Side chains at the interface of a minibinder and a Zn-ribbon motif protein

The target, a Zn-ribbon motif protein or one domain of it: MAKPNKKGPTKTVDVLCAGCKTQLFKYRKGGKGALVKCFKERITKDFTNEPCICPQCKVQFARDTLVRGTPAYKMIGGKVTAK

The starting binder, 94 residues long: SRILRLLRILNYYLKTIYKNPKRSKKTARYYYNEFMKTIYKLKKKTKKEKNKKLKIKLIKLIKILKKIKFKTLYKKRKIAKIYIKKIKIVIKIQ

Here is the predicted structure of the unmutated complex.
């Protein structure tokens, strides 16, 4: 699979729980690279029932954080995949 | 822009506050509190906004949003949809 272009367009990805594959939210990804921090403003649809917690298996996938004052999820390594 | 981000955050929270059998009332209150904090941040940014047309619309929007009670958003999902539409109109101006 060829790597994405350096400045590819914004696209929406599905963010899934790595363990149970349950969809957590849809996310407007702004660039290349791993989802280390997910800005809540870019969540286009949220399937969770409470912040930071997978609605199916109850695993914590993120921590609430502020990135330069902007609400975001700080993703916990290995707990999500993006498709 | 920072104002565009704040408006999108407000719409995110408005989608999460309503009464839902899968969510506790405590979780809905958490989202409402974050919604109100975001309105405060928007108010601060609006004071510094140089675009007069946008500033006037933001001041009017903030006055409306500050009055919304938790109970209203929790019980009446259609009210949140009305405010989401109002916020989207302001987003389109940018």
């Amino acid at each position: 699979m060829a790597k994405p272009n350096k400045k590819g367009p914004t696209k929406t990805v599905d963010v899934l729980c790595a363990g149970c594959k349950t969809q957590l939210f849809k996310y407007r990804k702004g660039g290349k690279g791993a989802l280390v921090k997910c800005f809540k403003e870019r969540i286009t649809k949220d399937f969770t029932n409470e912040p930071c917690i997978c609605p199916q298996c109850k695993v914590q996938f993120a921590r609430d954080t502020l990135v330069r004052g902007t609400p975001a999820y700080k993703m916990i390594g290995g707990k999500v995949t993006a498709k | 822009s920072r104002i565009l981000r704040l408006l999108r955050i407000l719409n995110y929270y408005l989608k999460t506050i309503y009464k839902n059998p899968k969510r506790s009332k405590k979780t809905a209150r958490y989202y409402y509190n974050e919604f109100m904090k975001t309105i405060y941040k928007l108010k601060k940014k609006t004071k510094k906004e140089k675009n007069k047309k946008l500033k006037i619309k933001l001041i009017k929007l903030i006055k409306i949003l500050k009055k919304i009670k938790f109970k209203t958003l929790y019980k009446k999902r259609k009210i949140a949809k009305i405010y989401i539409k109002k916020i989207k109109i302001v987003i389109k101006i940018q």

The site ran from the target's helical K40 and E41 through I43 to P51, and took in a second stretch from D64 to Y73. The binder met it with its first two helices and the loop between them. All structures and outcomes here were predicted in silico, not measured. Each step made swaps in the best binder so far, the incumbent, and was judged against it.

Step 1 was Y12V+R23K+Y31W. On helix 1, Y12 lay against target K40, I43 and D46, hydrogen bonding to D46. Loop residue R23 bonded to the target's T48 backbone and rested on N49, while Y31 on helix 2 only grazed the site. The variant ranked far worse, with no reliable placement on the target. Valine lacks tyrosine's reach and hydroxyl, though any of the swaps could have been responsible.

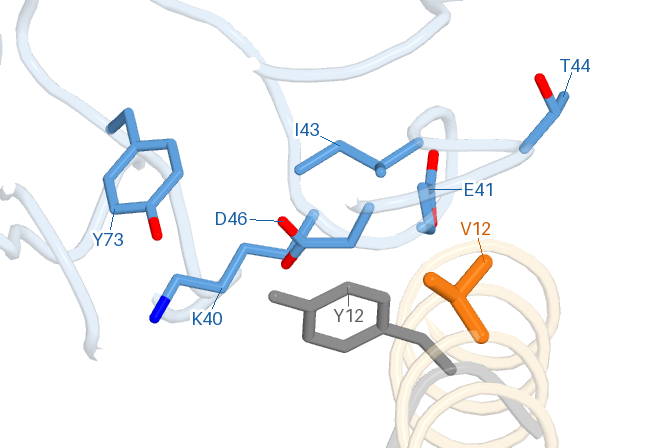
Y12V on the earlier pose near target K40, I43 and D46, with the old side chain gray, the new one orange and target residues blue. These views use one predicted model apiece and draw its polar contacts as dashes; the text counts only contacts that most of the models share.

Step 2, Y12W+R23L, changed the same tyrosine and arginine, the partners of target D46 and T48. The modelled interface deteriorated sharply, leaving no credible pose. Tryptophan stays aromatic but has no hydroxyl, and leucine's side chain cannot hydrogen bond, so lost polar contacts were a plausible cause.

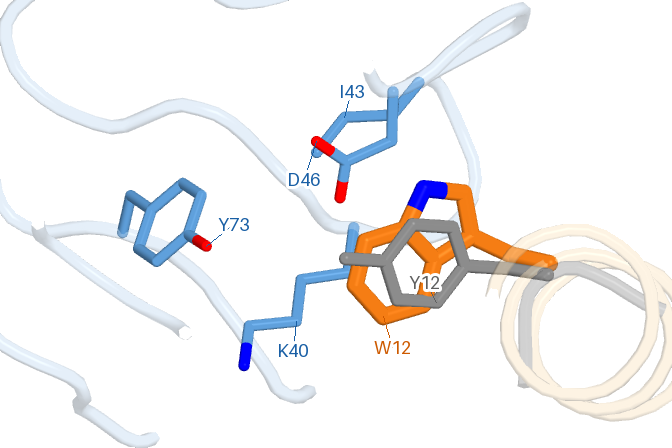
Y12W on the earlier pose, near target K40, I43 and D46.

Step 3, R5K+Y12K+K22Y, replaced Y12 along with R5, which leaned on target E41, and K22, which brushed target N49. A large predicted loss followed, and the pose was uncertain. Lysine at 12 might have paired with target D46, but would also have brought positive charge near target K40.

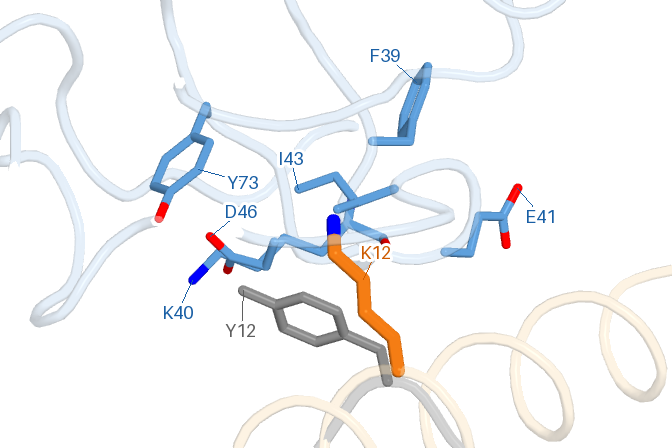
Y12K on the earlier pose, near target K40, E41 and D46.

Step 4 was T16N alone, at a helix 1 position with no stable hold on the target. It underperformed badly in silico and could not be placed reliably. The contacts offered no explanation.

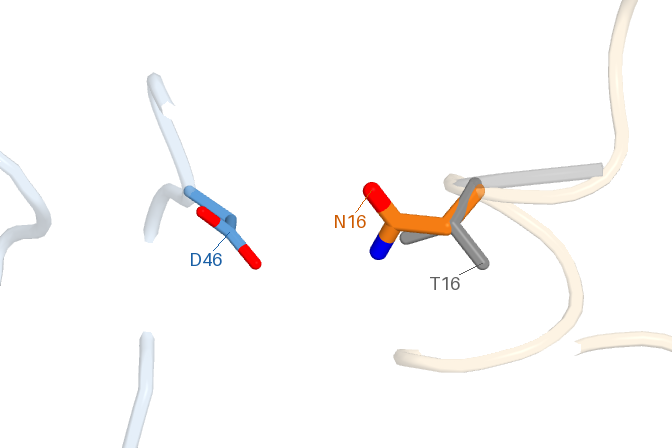
T16N on the earlier pose, near target D46.

Step 5, Y12T, changed only the tyrosine lying across target K40, I43 and D46. The swap was expected to reduce affinity greatly, and no trustworthy pose emerged. Threonine has a hydroxyl, but probably holds it too near the backbone to reach target D46, and offers no ring for packing.

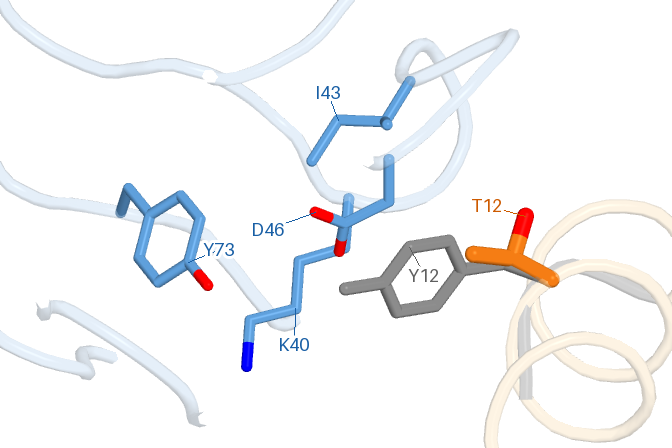
Y12T on the earlier pose, near target K40, I43, D46 and Y73.

Step 6 was R5K+T27R+Y30L. R5 rested on target E41; on helix 2, T27 met target E50, and Y30 covered target P51 while hydrogen bonding to D64. This ranked far worse, without a dependable pose. Leucine could not have kept Y30's hydrogen bond, one possible cause among several. The starting binder remained the incumbent.

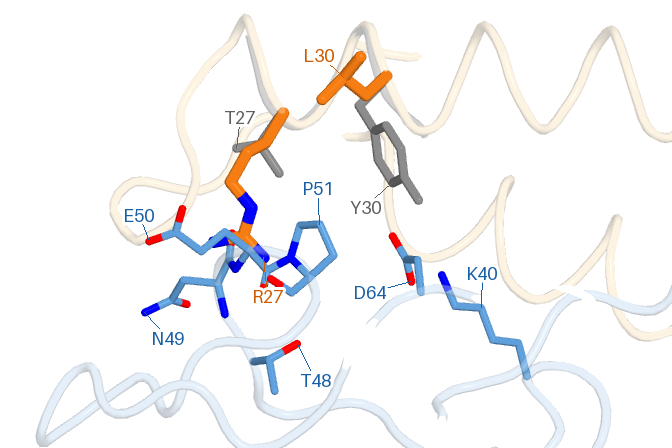
T27R and Y30L on the earlier pose, near target E50, P51 and D64.

Step 7 combined T16N+K60R, on helices 1 and 3, where neither old residue held the target consistently. The modelled interface improved, and the pair was kept. N16 skimmed target D46, while R60 made no lasting contact. The binder's Y12 and Y13 gained hydrogen bonds to target Y73 and K40 respectively, and T27 stopped packing on target E50. The new bonds may have helped, but the contacts did not reveal why adding K60R reversed the result of step 4.

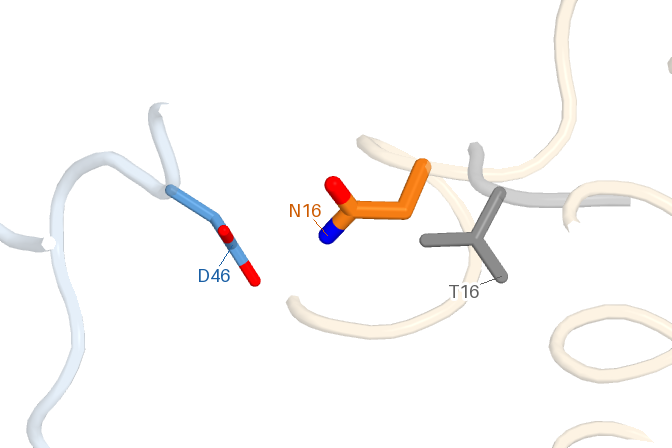
T16N beside target D46.

Step 8, V90I, altered a helix 5 residue away from the interface. It outperformed the incumbent in silico and replaced it. I90 made no steady target contact either, so any benefit was presumably indirect.

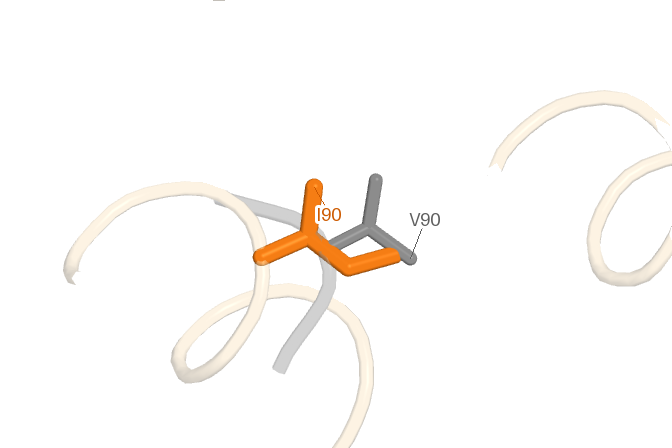
V90I, with no target residue close enough to draw.

Step 9 was R8Q+Y12H+Y30W. R8 lay against target E41, Y12 now bonded to target D46 and Y73, and Y30 to target D64. The predicted loss was large, with no convincing pose. Rings remained at 12 and 30, but both hydroxyls and R8's charge were gone, suggesting that aromatic character alone was insufficient.

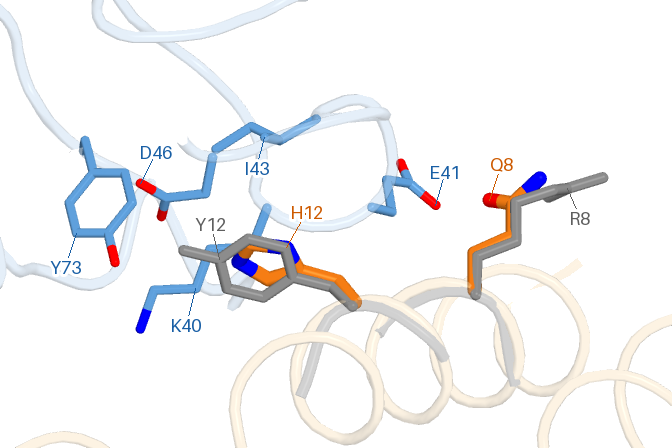
Y12H and R8Q on the earlier pose, near target E41, D46 and Y73.

Step 10, Y12D+Y13E+T27N, replaced Y12, its neighbour Y13, which packed against and bonded to target K40, and T27, now bonded to the target's N49 backbone. It ranked far worse and found no clear placement. Acids might have suited target K40, but both rings were lost, and target D46 could have repelled D12.

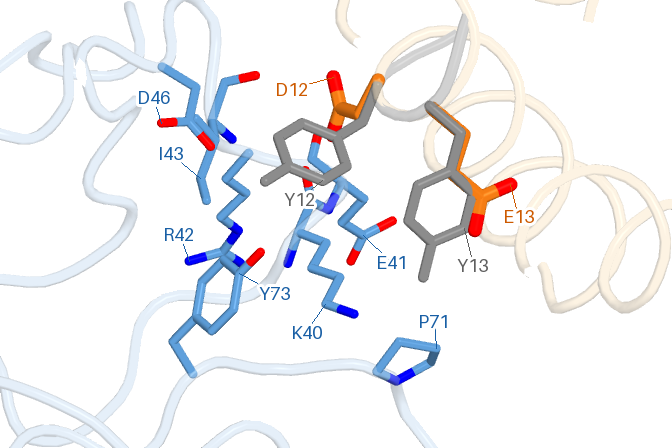
Y12D and Y13E on the earlier pose, near target K40, E41 and D46.

Step 11 was L6Y+I9V+K19E. Of the old residues, only I9 had steady contacts, with target E41 and P71. The set was expected to enhance affinity and became the incumbent. V9 preserved that packing, Y6 lightly met target G69 and P71, and E19 had no regular partner. The binder's E34 now sat near the like-charged target D64. Y6 may have extended the interface, but no swap was tested separately.

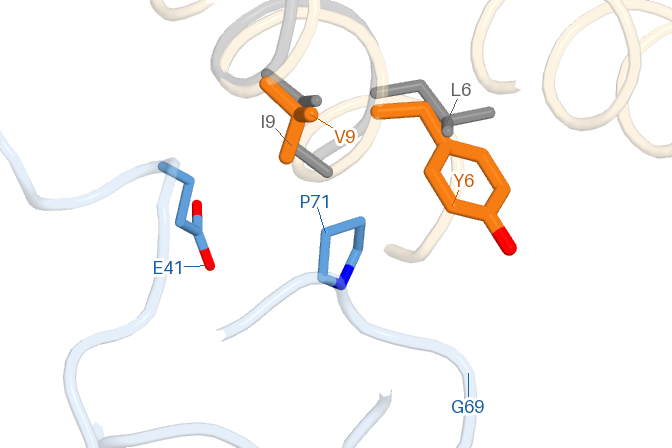
I9V and L6Y beside target E41, G69 and P71.

Step 12 was R2I+K15R+K41Y. R2 bonded to the target's R68 backbone, K15 grazed target T44, and the binder's K41 by now only brushed target L66 and G69. The result was a predicted gain, and all were carried forward. I2 gave up the bond and scarcely met target R68 and T70. However, R15 bonded to the target's I43 backbone, Y41 settled against target L66, and R5 added packing on target T70. Arginine's branched hydrogen-bond donor and a ring against leucine may together have outweighed the lost bond.

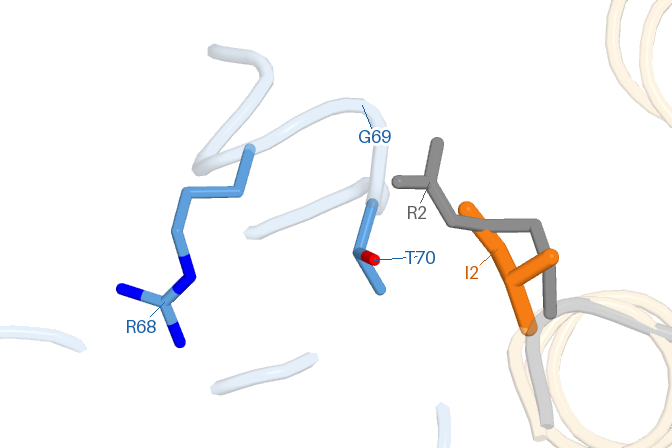
R2I beside target R68, G69 and T70.

Step 13, V9R+E34R, changed the valine on target E41 and P71 and the glutamate near target D64. The modelled interface deteriorated greatly, and the binder adopted a different pose. There R9 bonded to target T65 and lay on L66, while R34 skimmed target R63 to T65. Arginine may have been too long and polar for a spot that accepted isoleucine and valine.

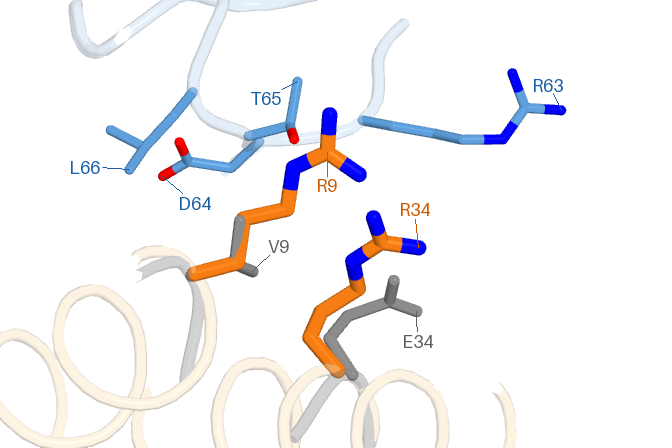
V9R and E34R near target R63, D64, T65 and L66, with the old binder laid onto the new pose.

Step 14 was Y12I+N16S+Y31W. Y12 bridged target D46 and Y73, whereas N16 and Y31 made only glancing contacts, including with target D46. The variant underperformed severely in silico, with its placement unresolved. Isoleucine offered neither ring nor hydroxyl, consistent with the earlier losses at 12.

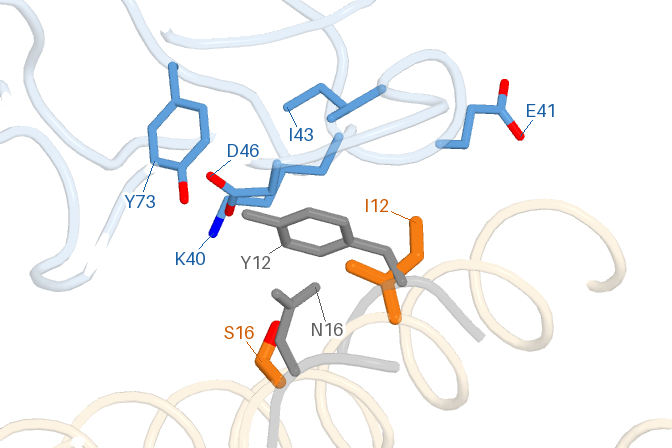
Y12I and N16S near target K40, I43, D46 and Y73.

Step 15 was R5E+N16E+R23Y. R5 lay on target E41 and bonded to T70, N16 grazed target D46, and R23 had added a salt bridge to D46 to its hold on target T48 and N49. A large predicted loss came with a changed pose. E5 lost steady contact, E16 approached target D64, and Y23 rested on target P51. Trading arginines away while adding acids probably suited this acidic surface poorly.

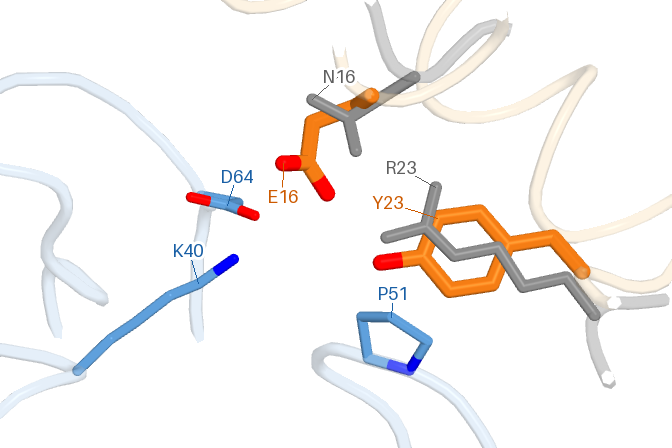
R23Y and N16E near target K40, P51 and D64, with the old binder laid onto the new pose.

Step 16, Y13Q, changed only the tyrosine holding target K40. It ranked far worse. Q13 kept no steady contact, and R5 lost its packing on target T70, although the binder's N20 gained a bond to target N49. Glutamine can hydrogen bond, but probably could not replace a ring lying along lysine.

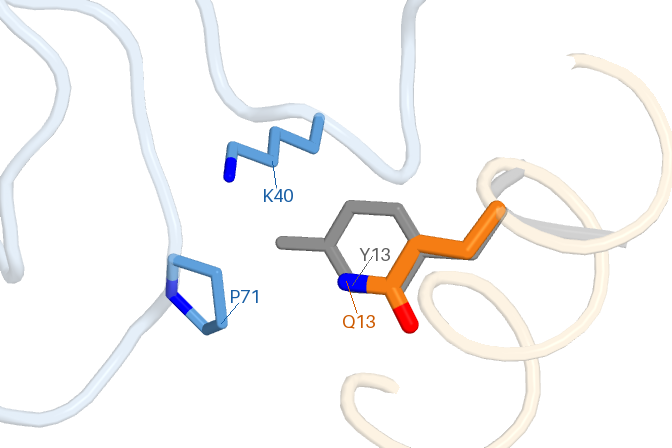
Y13Q near target K40 and P71.

Step 17 was T27E+Y30K+E34K. T27 bonded to the target's N49 backbone, Y30 held target P51 and D64, and E34 faced D64. The set was expected to reduce affinity substantially. Salt bridges did form, from K30, K34 and R5 to target E50, D64 and E41 respectively. Yet E27 sat by target E50 and K34 by target K40, and these like-charge pairings, with the lost tyrosine, may have cost more than the bridges returned.

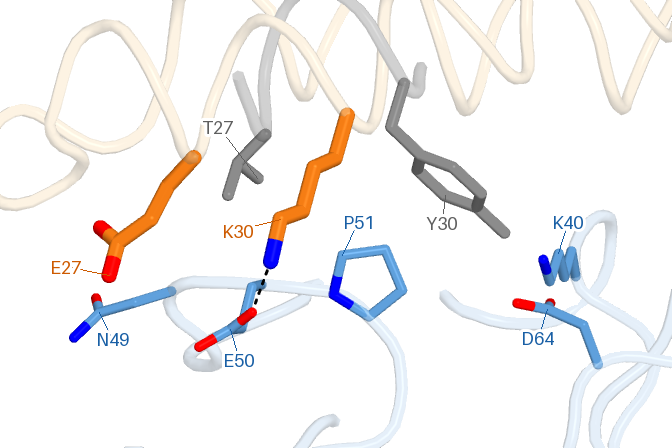
Y30K and T27E near target N49, E50, P51 and D64.

Step 18, Y13I, again replaced the partner of target K40. The modelled interface deteriorated markedly. I13 made no lasting contact, and R5, T27 and Y41 lost contacts with target T70, N49 and L66 respectively. Y12 and N16 gained contacts with target Y73 and D46, evidently too little to compensate. Hydrophobic bulk alone seemed no substitute for tyrosine.

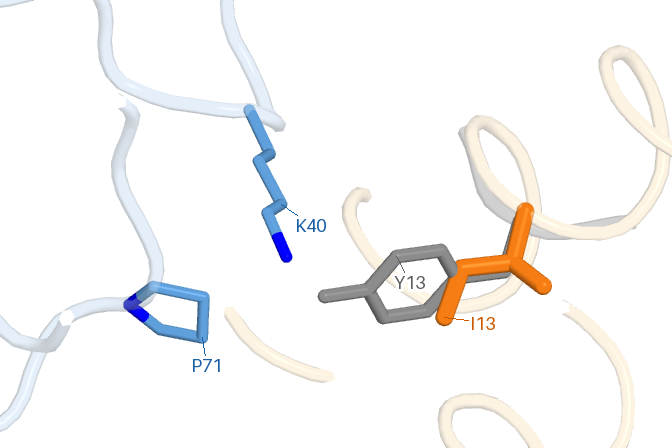
Y13I near target K40 and P71.

The overall best was the incumbent from step 12, carrying R2I+L6Y+I9V+K15R+T16N+K19E+K41Y+K60R+V90I. It ranked far better than the start, with a confidently predicted interface in which Y6 bonded to the target's G69 backbone and packed on P71, and R8 formed a salt bridge with target E41.

Its sequence: SIILRYLRVLNYYLRNIYENPKRSKKTARYYYNEFMKTIYYLKKKTKKEKNKKLKIKLIRLIKILKKIKFKTLYKKRKIAKIYIKKIKIIIKIQ

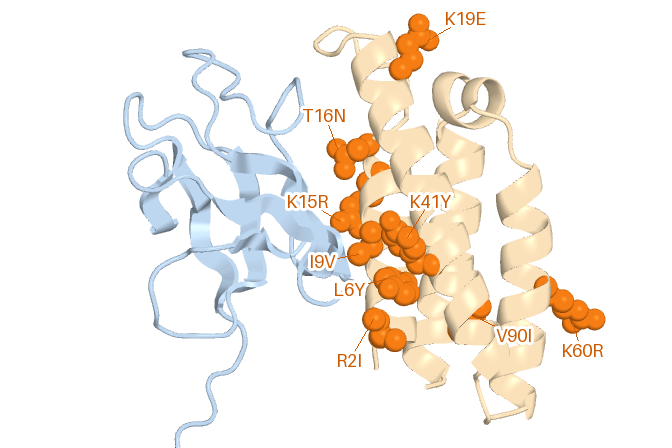
The final complex, with the target pale blue, the binder pale orange and side chains differing from the start as orange spheres.

The predictions favored, most clearly, tyrosines at binder positions 12 and 13, the first spanning target K40, I43, D46 and Y73, the second holding K40. Single swaps at each gave large predicted losses. Support elsewhere came from grouped swaps and modelled contacts: tyrosine at 30 for target P51 and D64, arginines at 5 and 8 by target E41, arginine at 23 for target D46 and T48, and a compact hydrophobic residue at 9 against target P71. Tyrosines at 6 and 41 and arginine at 15 accompanied predicted gains. The predictions weighed against replacing the tyrosines at 12, 13 and 30, adding acids near the target's acidic residues, and pursuing salt bridges at the expense of existing packing and hydrogen bonds.